The target is a glycosyltransferase family 4 protein from Actinomycetes.

Target sequence: MPSTRTPRGTVLVATPSADVYGSDLQLRETVRALLAAGWRVRVAAGSDGPLLAMLREDGAEAIALGFPALRRAYASPVGLLRLARDLAGAAPRATQALRTARPDVVLVNTLTLPWWTALARAHRVPVVCHVHEAEQSDPRPLRVALARPLALATTVVANSEATVSELADVNPRLGEQVRLVHNGVRGPDTAPAPPPWGARRLLVVGRLSARKAPHVALDVLERLIAQGRDVELELCGSALTDQTAYEAELRERASRPLLAGRVHFSGHVAPIWPALGRAHVLLAPSRGESLGNAVIEAQLAGRPVVATAVQGHLESVVDGESGLLAPVDDAETMAAQVGRILDDPALTARLVDGGRNRATTMFSPQRYAEEMQDVVASAARR

Starting binder: SEEAVVEVLLELLRQLKDAVIELKKELGDEEEAEEIEERFDKAYELLKEYYYNGGKSEEFDRYLN

Backbone model:
Amino acid sequence: MPSTRTPRGTVLVATPSADVYGSDLQLRETVRALLAAGWRVRVAAGSDGPLLAMLREDGAEAIALGFPALRRAYASPVGLLRLARDLAGAAPRATQALRTARPDVVLVNTLTLPWWTALARAHRVPVVCHVHEAEQSDPRPLRVALARPLALATTVVANSEATVSELADVNPRLGEQVRLVHNGVRGPDTAPAPPPWGARRLLVVGRLSARKAPHVALDVLERLIAQGRDVELELCGSALTDQTAYEAELRERASRPLLAGRVHFSGHVAPIWPALGRAHVLLAPSRGESLGNAVIEAQLAGRPVVATAVQGHLESVVDGESGLLAPVDDAETMAAQVGRILDDPALTARLVDGGRNRATTMFSPQRYAEEMQDVVASAARR
Amino acid sequence: SEEAVVEVLLELLRQLKDAVIELKKELGDEEEAEEIEERFDKAYELLKEYYYNGGKSEEFDRYLN
Repeated sequence: MPSTRTPRGTVLVATPSADVYGSDLQLRETVRALLAAGWRVRVAAGSDGPLLAMLREDGAEAIALGFPALRRAYASPVGLLRLARDLAGAAPRATQALRTARPDVVLVNTLTLPWWTALARAHRVPVVCHVHEAEQSDPRPLRVALARPLALATTVVANSEATVSELADVNPRLGEQVRLVHNGVRGPDTAPAPPPWGARRLLVVGRLSARKAPHVALDVLERLIAQGRDVELELCGSALTDQTAYEAELRERASRPLLAGRVHFSGHVAPIWPALGRAHVLLAPSRGESLGNAVIEAQLAGRPVVATAVQGHLESVVDGESGLLAPVDDAETMAAQVGRILDDPALTARLVDGGRNRATTMFSPQRYAEEMQDVVASAARR
Repeated sequence: SEEAVVEVLLELLRQLKDAVIELKKELGDEEEAEEIEERFDKAYELLKEYYYNGGKSEEFDRYLN
């Protein structure tokens, strides 16, 4: 049913892709919040994907406008010139989108679209840039270069304290422009049933990569089996195309006699709730996370968490209260923390209750909507 | 203005070129870093014309290959 009320104004959103992962889903929460607050929202995606239909269903105008996002493939002699060609093709389309929408603010989703920030400012439109990246695995010159254009933004939204710290490190001049808005994470529609009786199941969610470190989860599983425990491990995720050797090594290791039949590779799973329903413990062995939504999702699903004491995990997990922490690459400690959960139902109940409290207090979609709307409204007034 | 948009994009590309050159040097790819600088610098005036012509230039397209 169409609204007859005058919109509060128009937000033009630029996003690099229209998939249904990570920052794509968080963008959907932003769009919902802005629509609920009375904004007209127009979304321009760099490429087509399933997110666009979801955004239209929510009440936004959404198109695949066609424009590049920064990628490692552009970092080559021919690559930079191809990027220049791609931008030249996209610039008239982006300029026309700005002229047609006449937005009160542009929301630039991610660090990978610095030309949108620059183009919007050249048209004297305020910019909110939403940064979802705090991973320090990229070389410092690249991290500095990606952060430099953020100075043009009216406001830079960081998704976590870890992201705030990264931005302060690589571009300390941002200062007052940076606003912390923790992600808003939706829980399951229905609480998952208790996990099945029998062998205890550990779950890891995320891409099969060195950063997410599922190989540490295999180390944990081996240690728990050596203690005589009846445990299994489920890995929900797949390798990117440049990480297929890493996945092959995990599978080869999982096929060895000690682990045979105890490791389950489920591939990419969405929604994650059935996998969390099977799990007794969520393991998050990552070497780095901007926030780590899988931990928060486990907390919302009523599952205890053992996570590495790194970056965003320190925001979702208060050790001994909302989960248990272990040092990065320390499978011995991580296995010990899992053992405490498996052996102590009272501890488990406290961690589950504390995790649910943490997740619903700090990462609720309602709080996220209020804070993002405030940021956008404030930027539009400047 | 249209000229301001072109200048902003060209400056962004120049900054990205410098960052990629620095990255390649830190990774030990000195030959690639030199090639990036050489190709970009030689193409720069053609790239400016390419932008002012709305992204149409047979000479620039040939240069990419």

All structures and outcomes here are computed rather than measured, with each effect inferred by comparing predicted interfaces.

The first variant is Leu64Thr, in helix 3 of the binder, where the leucine lies against target Leu81, Arg82 and Arg85. The modelled interface deteriorates. Threonine reaches only Leu81, and binder Ala43 and Phe60 lose that residue, although Asp61 gains a salt bridge to target Arg85. A shorter, more polar side chain probably covers less of the leucine and the aliphatic stems of the arginines.

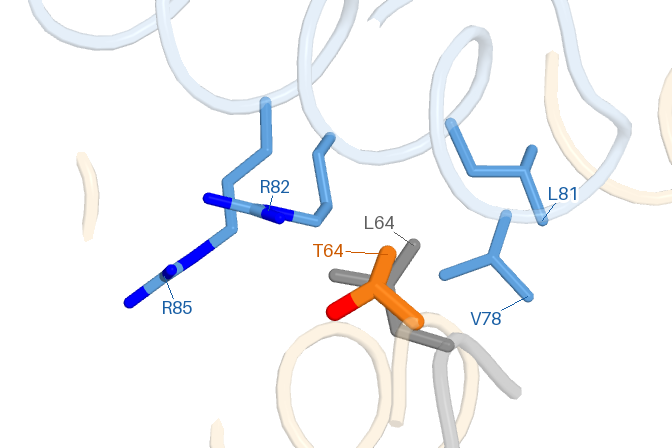
Leu64Thr beside target Val78, Leu81, Arg82 and Arg85, with the old side chain gray, the new one orange and target residues blue. Throughout, dashed lines are the polar contacts of just the one model drawn; the text goes by what most predictions agree on, which may be fewer bonds.

Val8Thr/Leu16Ala/Phe60Ile alters two helix 1 residues, which touch target Ala118 and Leu70 respectively, and a helix 3 ring that meets target Leu81. This variant ranks worse. Thr8 keeps Ala118, but Ala16 only grazes target Leu80 and Leu83, and Ile60 shifts to Arg85. Binder Tyr51 also loses its hydrogen bond to the backbone of target Ala84. Reduced nonpolar bulk is a plausible cause, though no single swap can be blamed.

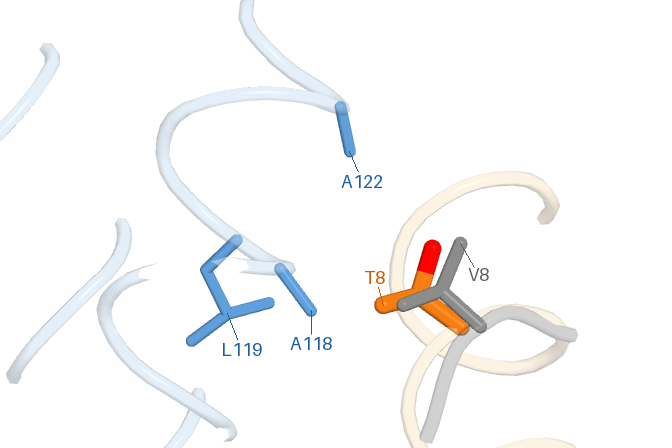
Val8Thr with target Ala118, Leu119 and Ala122.

In Lys17Gly/Val20Asp/Ile36His, the original residues rest on target Leu80 (Lys17), Ala75 and Leu80 (Val20), and Ser76 and Pro77 (Ile36, in helix 2). The combination is predicted to be severely damaging. Gly17 and Asp20 make only marginal contact, and His36 has no stable partner. Glycine tends to destabilize helices, and a carboxylate is poorly suited to this largely nonpolar patch, so several penalties may add up.

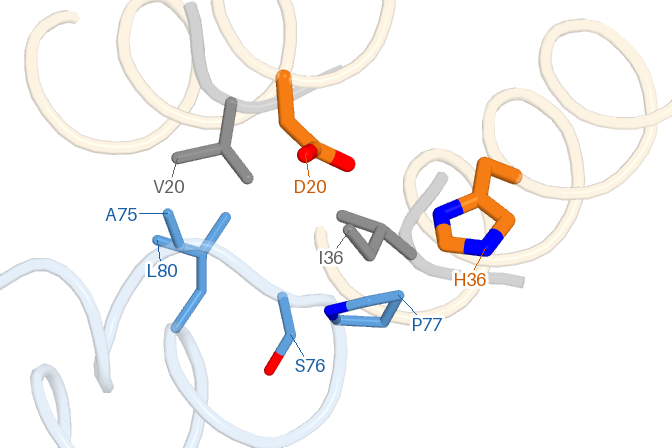
Val20Asp and Ile36His near target Ala75, Ser76, Pro77 and Leu80.

Lys17Val changes only the lysine lying against target Leu80. The swap is expected to hurt. Valine still touches Leu80, but binder Leu13 loses target Leu83, and Ala43 and Phe60 lose Leu81, while Ile36 and Arg39 pick up contacts nearby. The long, flexible lysine stem may fit here better than a short, branched side chain.

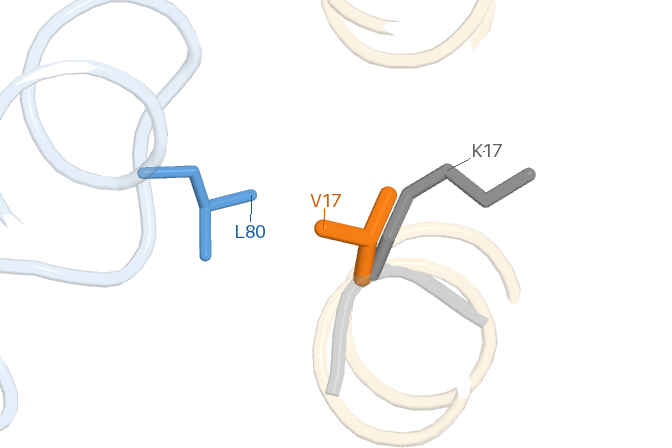
Lys17Val next to target Leu80.

Lys17Arg/Tyr50Gln/Asp61Lys/Leu64Met spans all three binder helices. In the template, Lys17 meets target Leu80, Tyr50 covers Arg85 and Ala88, Asp61 brushes Arg85, and Leu64 contacts Leu81, Arg82 and Arg85. The result ranks worse. Met64 sits against Leu81, Ala84 and Arg85, but Arg17 and Gln50 scarcely reach the target and Lys61 makes no lasting contact. Losing the aromatic ring and placing a positive charge near Arg85 could both contribute.

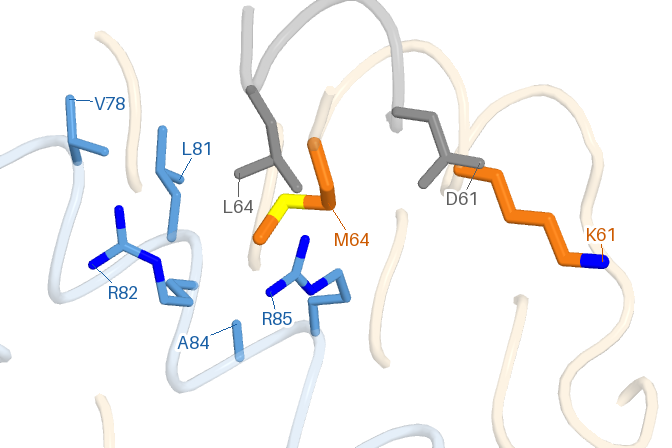
Leu64Met and Asp61Lys with target Val78, Leu81, Arg82, Ala84 and Arg85.

Phe60Leu replaces the helix 3 ring that contacts target Leu81. The modelled interface deteriorates. Leu60 lies on target Arg85 instead, binder Leu64 loses Arg82, and Tyr51 no longer packs against Ala84. The salt bridge from binder Asp61 to Arg85 appears again without rescuing the design. Isoleucine moved in the same way, suggesting that the larger ring helps seat this helix.

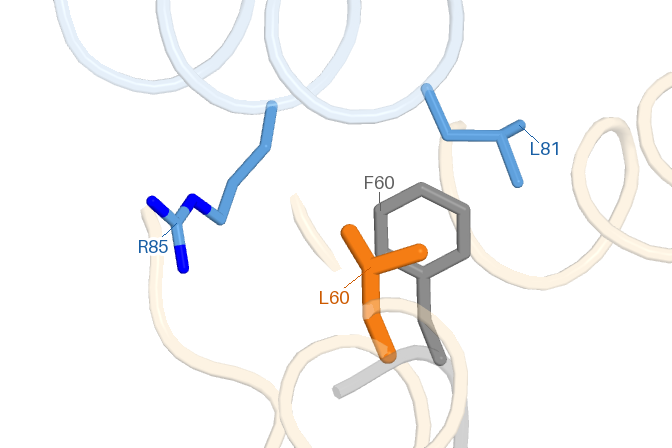
Phe60Leu beside target Leu81 and Arg85.

Leu9Tyr/Ile36Leu/Phe60Lys/Tyr63Gln replaces residues that touch target Leu119 (Leu9), Ser76 and Pro77 (Ile36), and Leu81 (both aromatics). It ranks far worse. No reliable bound arrangement is predicted, so contacts cannot explain the result. Stripping both rings from around Leu81 and enlarging position 9 are possible causes.

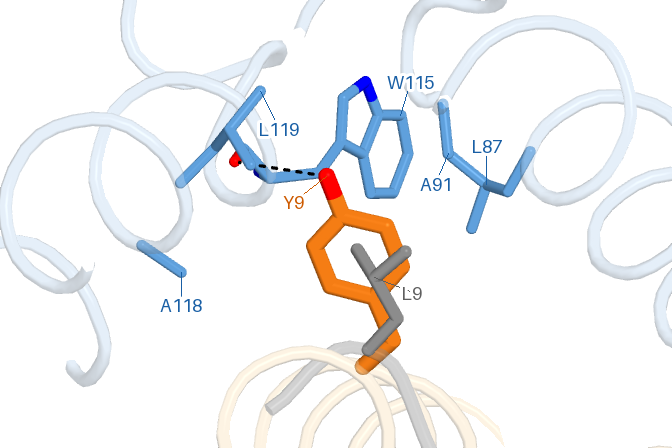
Leu9Tyr among target Leu87, Ala91, Trp115, Ala118 and Leu119.

Glu22Ala shortens a helix 1 side chain that lies against target Pro141. The modelled interface improves greatly, and this variant becomes the template. Alanine hardly touches Pro141, but contacts shift elsewhere. Binder Phe40 gains target Ser76 and Pro77, and Ala43 gains Pro77, while Leu9 loses Leu119, Val20 loses Leu80, and Lys24 gives up its hydrogen bond to the Ala75 backbone. Removing a larger, charged group beside the proline may let the whole bundle settle differently.

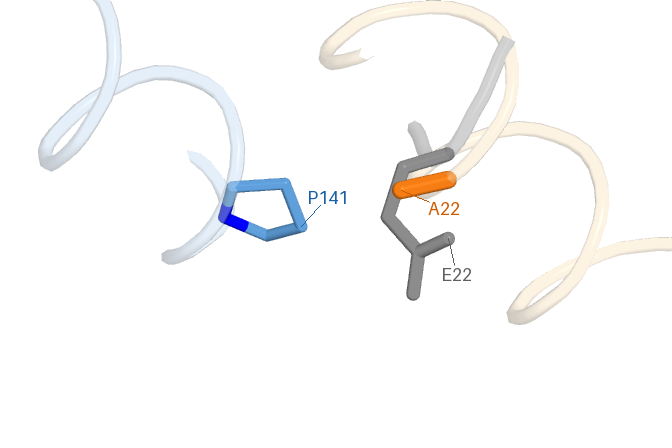
Glu22Ala next to target Pro141.

Ala22Ile places a branched hydrophobic residue where the alanine just skims target Pro141. This is predicted to be strongly damaging. Isoleucine does pack against the proline, but the new contacts of binder Phe40 and Ala43 disappear, and those that Val20 and Lys24 had lost return. Because glutamate and isoleucine give similar arrangements, size seems to matter more than charge at this position.

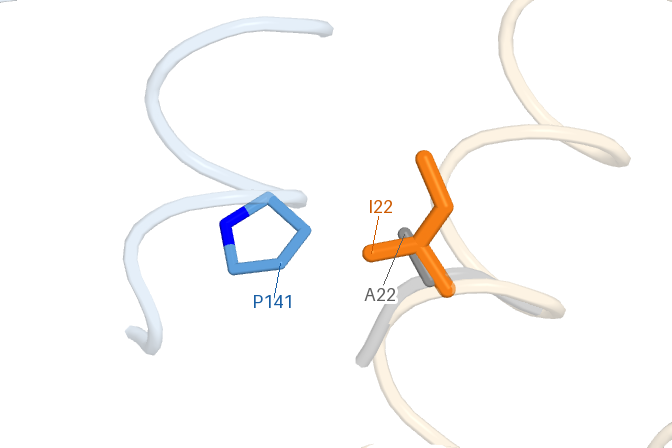
Ala22Ile next to target Pro141.

Val8Phe/Phe40Ile/Ala43Gly changes the valine on target Ala118 and two helix 2 residues, Phe40 on Ser76 and Pro77, and Ala43 on Pro77 and Leu81. The modelled interface deteriorates sharply. Phe8 extends to target Leu152, but Ile40 moves to Leu81 and Gly43 has no consistent contact. Thinning helix 2 and introducing a flexible glycine may outweigh any gain from the new ring, although the effects are not separated.

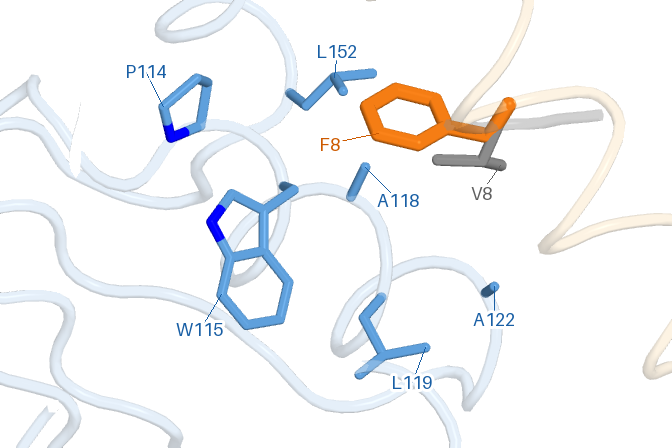
Val8Phe with target Pro114, Trp115, Ala118, Leu119, Ala122 and Leu152.

In Leu16Trp/Val20Ala/Leu64Ile, the outgoing residues touch target Leu70 (Leu16), Ala75 (Val20), and Leu81, Arg82 and Arg85 (Leu64). The set is predicted to be advantageous and joins Ala22 in the template. Trp16 spreads across target Leu70, Arg71, Tyr74, Leu83, Leu142, Ala145 and Leu146, and hydrogen-bonds to the Tyr74 backbone. Ala20 retains Ala75, and Ile64 retains Leu81 and Arg85. The indole appears to fill a hydrophobic pocket while satisfying its polar NH, perhaps with room provided by the alanine one turn away. None of these swaps is tested alone, so the credit is shared.

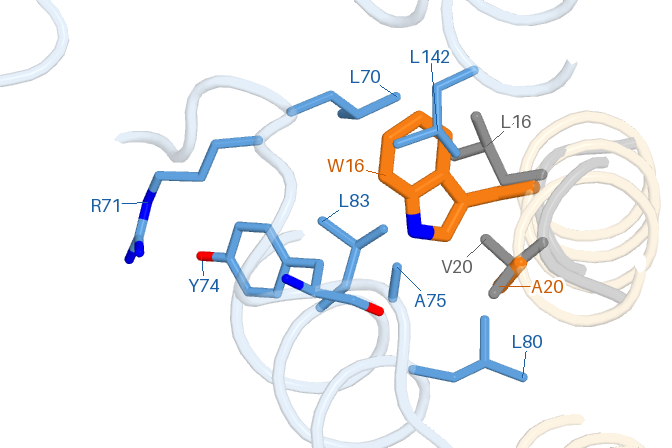
Leu16Trp and Val20Ala with target Leu70, Arg71, Tyr74, Ala75, Leu80, Leu83 and Leu142.

Next comes Ala19Gly/Ala22Glu/Leu47Ile/Glu49Asp. In the template, Ala19 grazes target Pro141, Leu142 and Ala145, Ala22 touches Pro141, Leu47 contacts Leu80, Leu81 and Ala84, and Glu49 has no regular partner. These swaps are expected to hurt. Gly19, Glu22 and Asp49 keep much the same contacts as their predecessors, but Ile47 holds only Ala84, and binder Phe40 leaves target Ala75, Ser76 and Pro77. That departure fits the earlier effect of enlarging position 22, though glycine and aspartate may also weaken the helices.

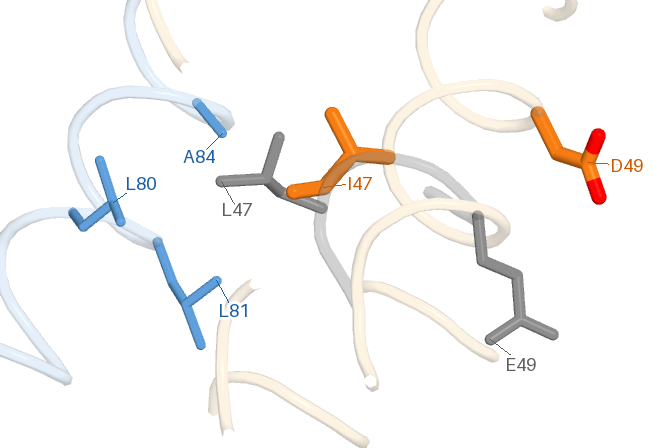
Leu47Ile and Glu49Asp with target Leu80, Leu81 and Ala84.

Trp16Phe/Lys17Leu/Ala22Ile/Tyr51Ile alters the tryptophan in the pocket by target Tyr74, the lysine on Leu80, the alanine on Pro141, and the tyrosine that contacts Ala84 and Ala88. The variant ranks far worse, and the prediction finds no dependable placement for it. Ile22 was already unfavorable alone, and neither Phe16 nor Ile51 can supply the side-chain hydrogen bond of the residue it replaces, but their separate costs are unknown.

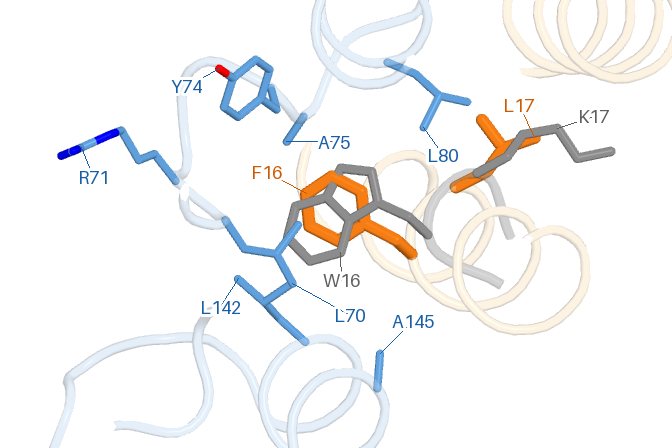
Trp16Phe and Lys17Leu with target Leu70, Arg71, Tyr74, Ala75, Leu80, Leu142 and Ala145.

Ala43Ile enlarges a helix 2 residue touching target Pro77 and Leu81. The modelled interface deteriorates. Isoleucine reaches target Leu80, Leu81 and Ala84, and binder Glu32 and Glu35 gain Pro77, but Leu13 loses Leu80 and Phe40 loses Ala75 and Ser76. In this setting, the added bulk seems to displace useful neighboring contacts.

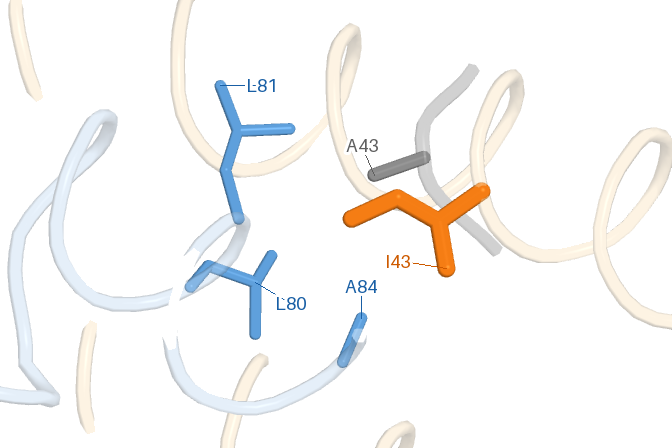
Ala43Ile with target Leu80, Leu81 and Ala84, the old binder superposed on the new pose.

Ala4Met/Arg39Ala/Ala43Ile/Ser57Leu combines that swap with three others. In the template, Ala4 and Ser57 have no persistent target contact, Arg39 rests on target Pro77, and Ala43 touches Pro77 and Leu81. This variant ranks better and is kept. Met4 reaches target Ala122 and His123, Leu57 covers Ala88 and Gly89, and Ala39 meets Pro77 and Leu81. Ile43 makes the same contacts as it did alone, with similar losses nearby. Since it was unfavorable by itself, the gain presumably depends on its companions, which may extend the nonpolar surface or make room for it.

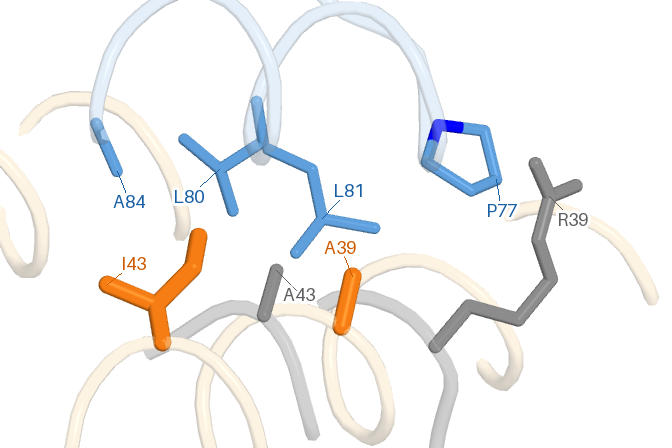
Ala43Ile and Arg39Ala with target Pro77, Leu80, Leu81 and Ala84, the old binder superposed on the new pose.

This last variant is the best overall and ranks far better than the start, with a confidently predicted interface. It carries Ala4Met/Leu16Trp/Val20Ala/Glu22Ala/Arg39Ala/Ala43Ile/Ser57Leu/Leu64Ile.

Final binder: SEEMVVEVLLELLRQWKDAAIALKKELGDEEEAEEIEEAFDKIYELLKEYYYNGGKLEEFDRYIN

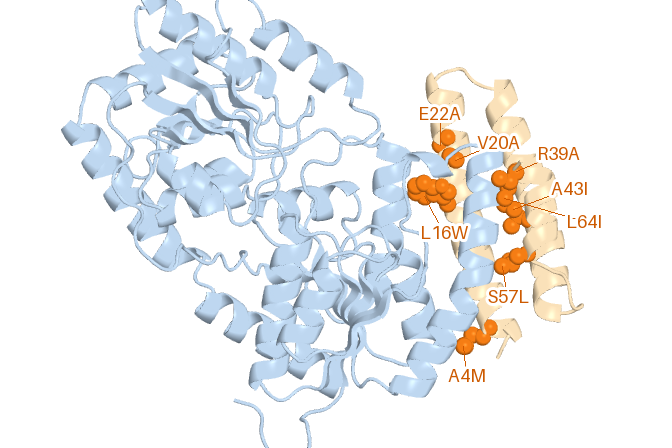
The final complex, with the target pale blue, the binder pale orange and side chains that differ from the start as orange spheres.

For this target, the predictions favor broad nonpolar coverage of the helical stretch from Pro77 to Pro92 and the pocket beside Tyr74. On binder helix 1, the preferred arrangement has Trp16 filling that pocket and bonding to the target backbone, with alanine at position 20. Leu9, Leu12 and Leu13 cover the surface around target Leu87 and Trp115, and Lys17 is preferred to valine against Leu80. The clearest single preference is a small residue at binder position 22, facing target Pro141.

On helices 2 and 3, the predictions favor keeping the aromatics at positions 50, 51, 60 and 63 and hydrophobic residues at 36, 47 and 64, along the target face bearing Pro77, Leu81, Arg85 and Ala88. Binder Met4, Ala39, Ile43 and Leu57 are supported only as a set. Bulk at position 22, leucine at 60 and threonine at 64 are best avoided, and, on weaker evidence from combined swaps, so are helical glycines and new charges on nonpolar patches. An added contact or salt bridge is not expected to help if it costs the surrounding packing.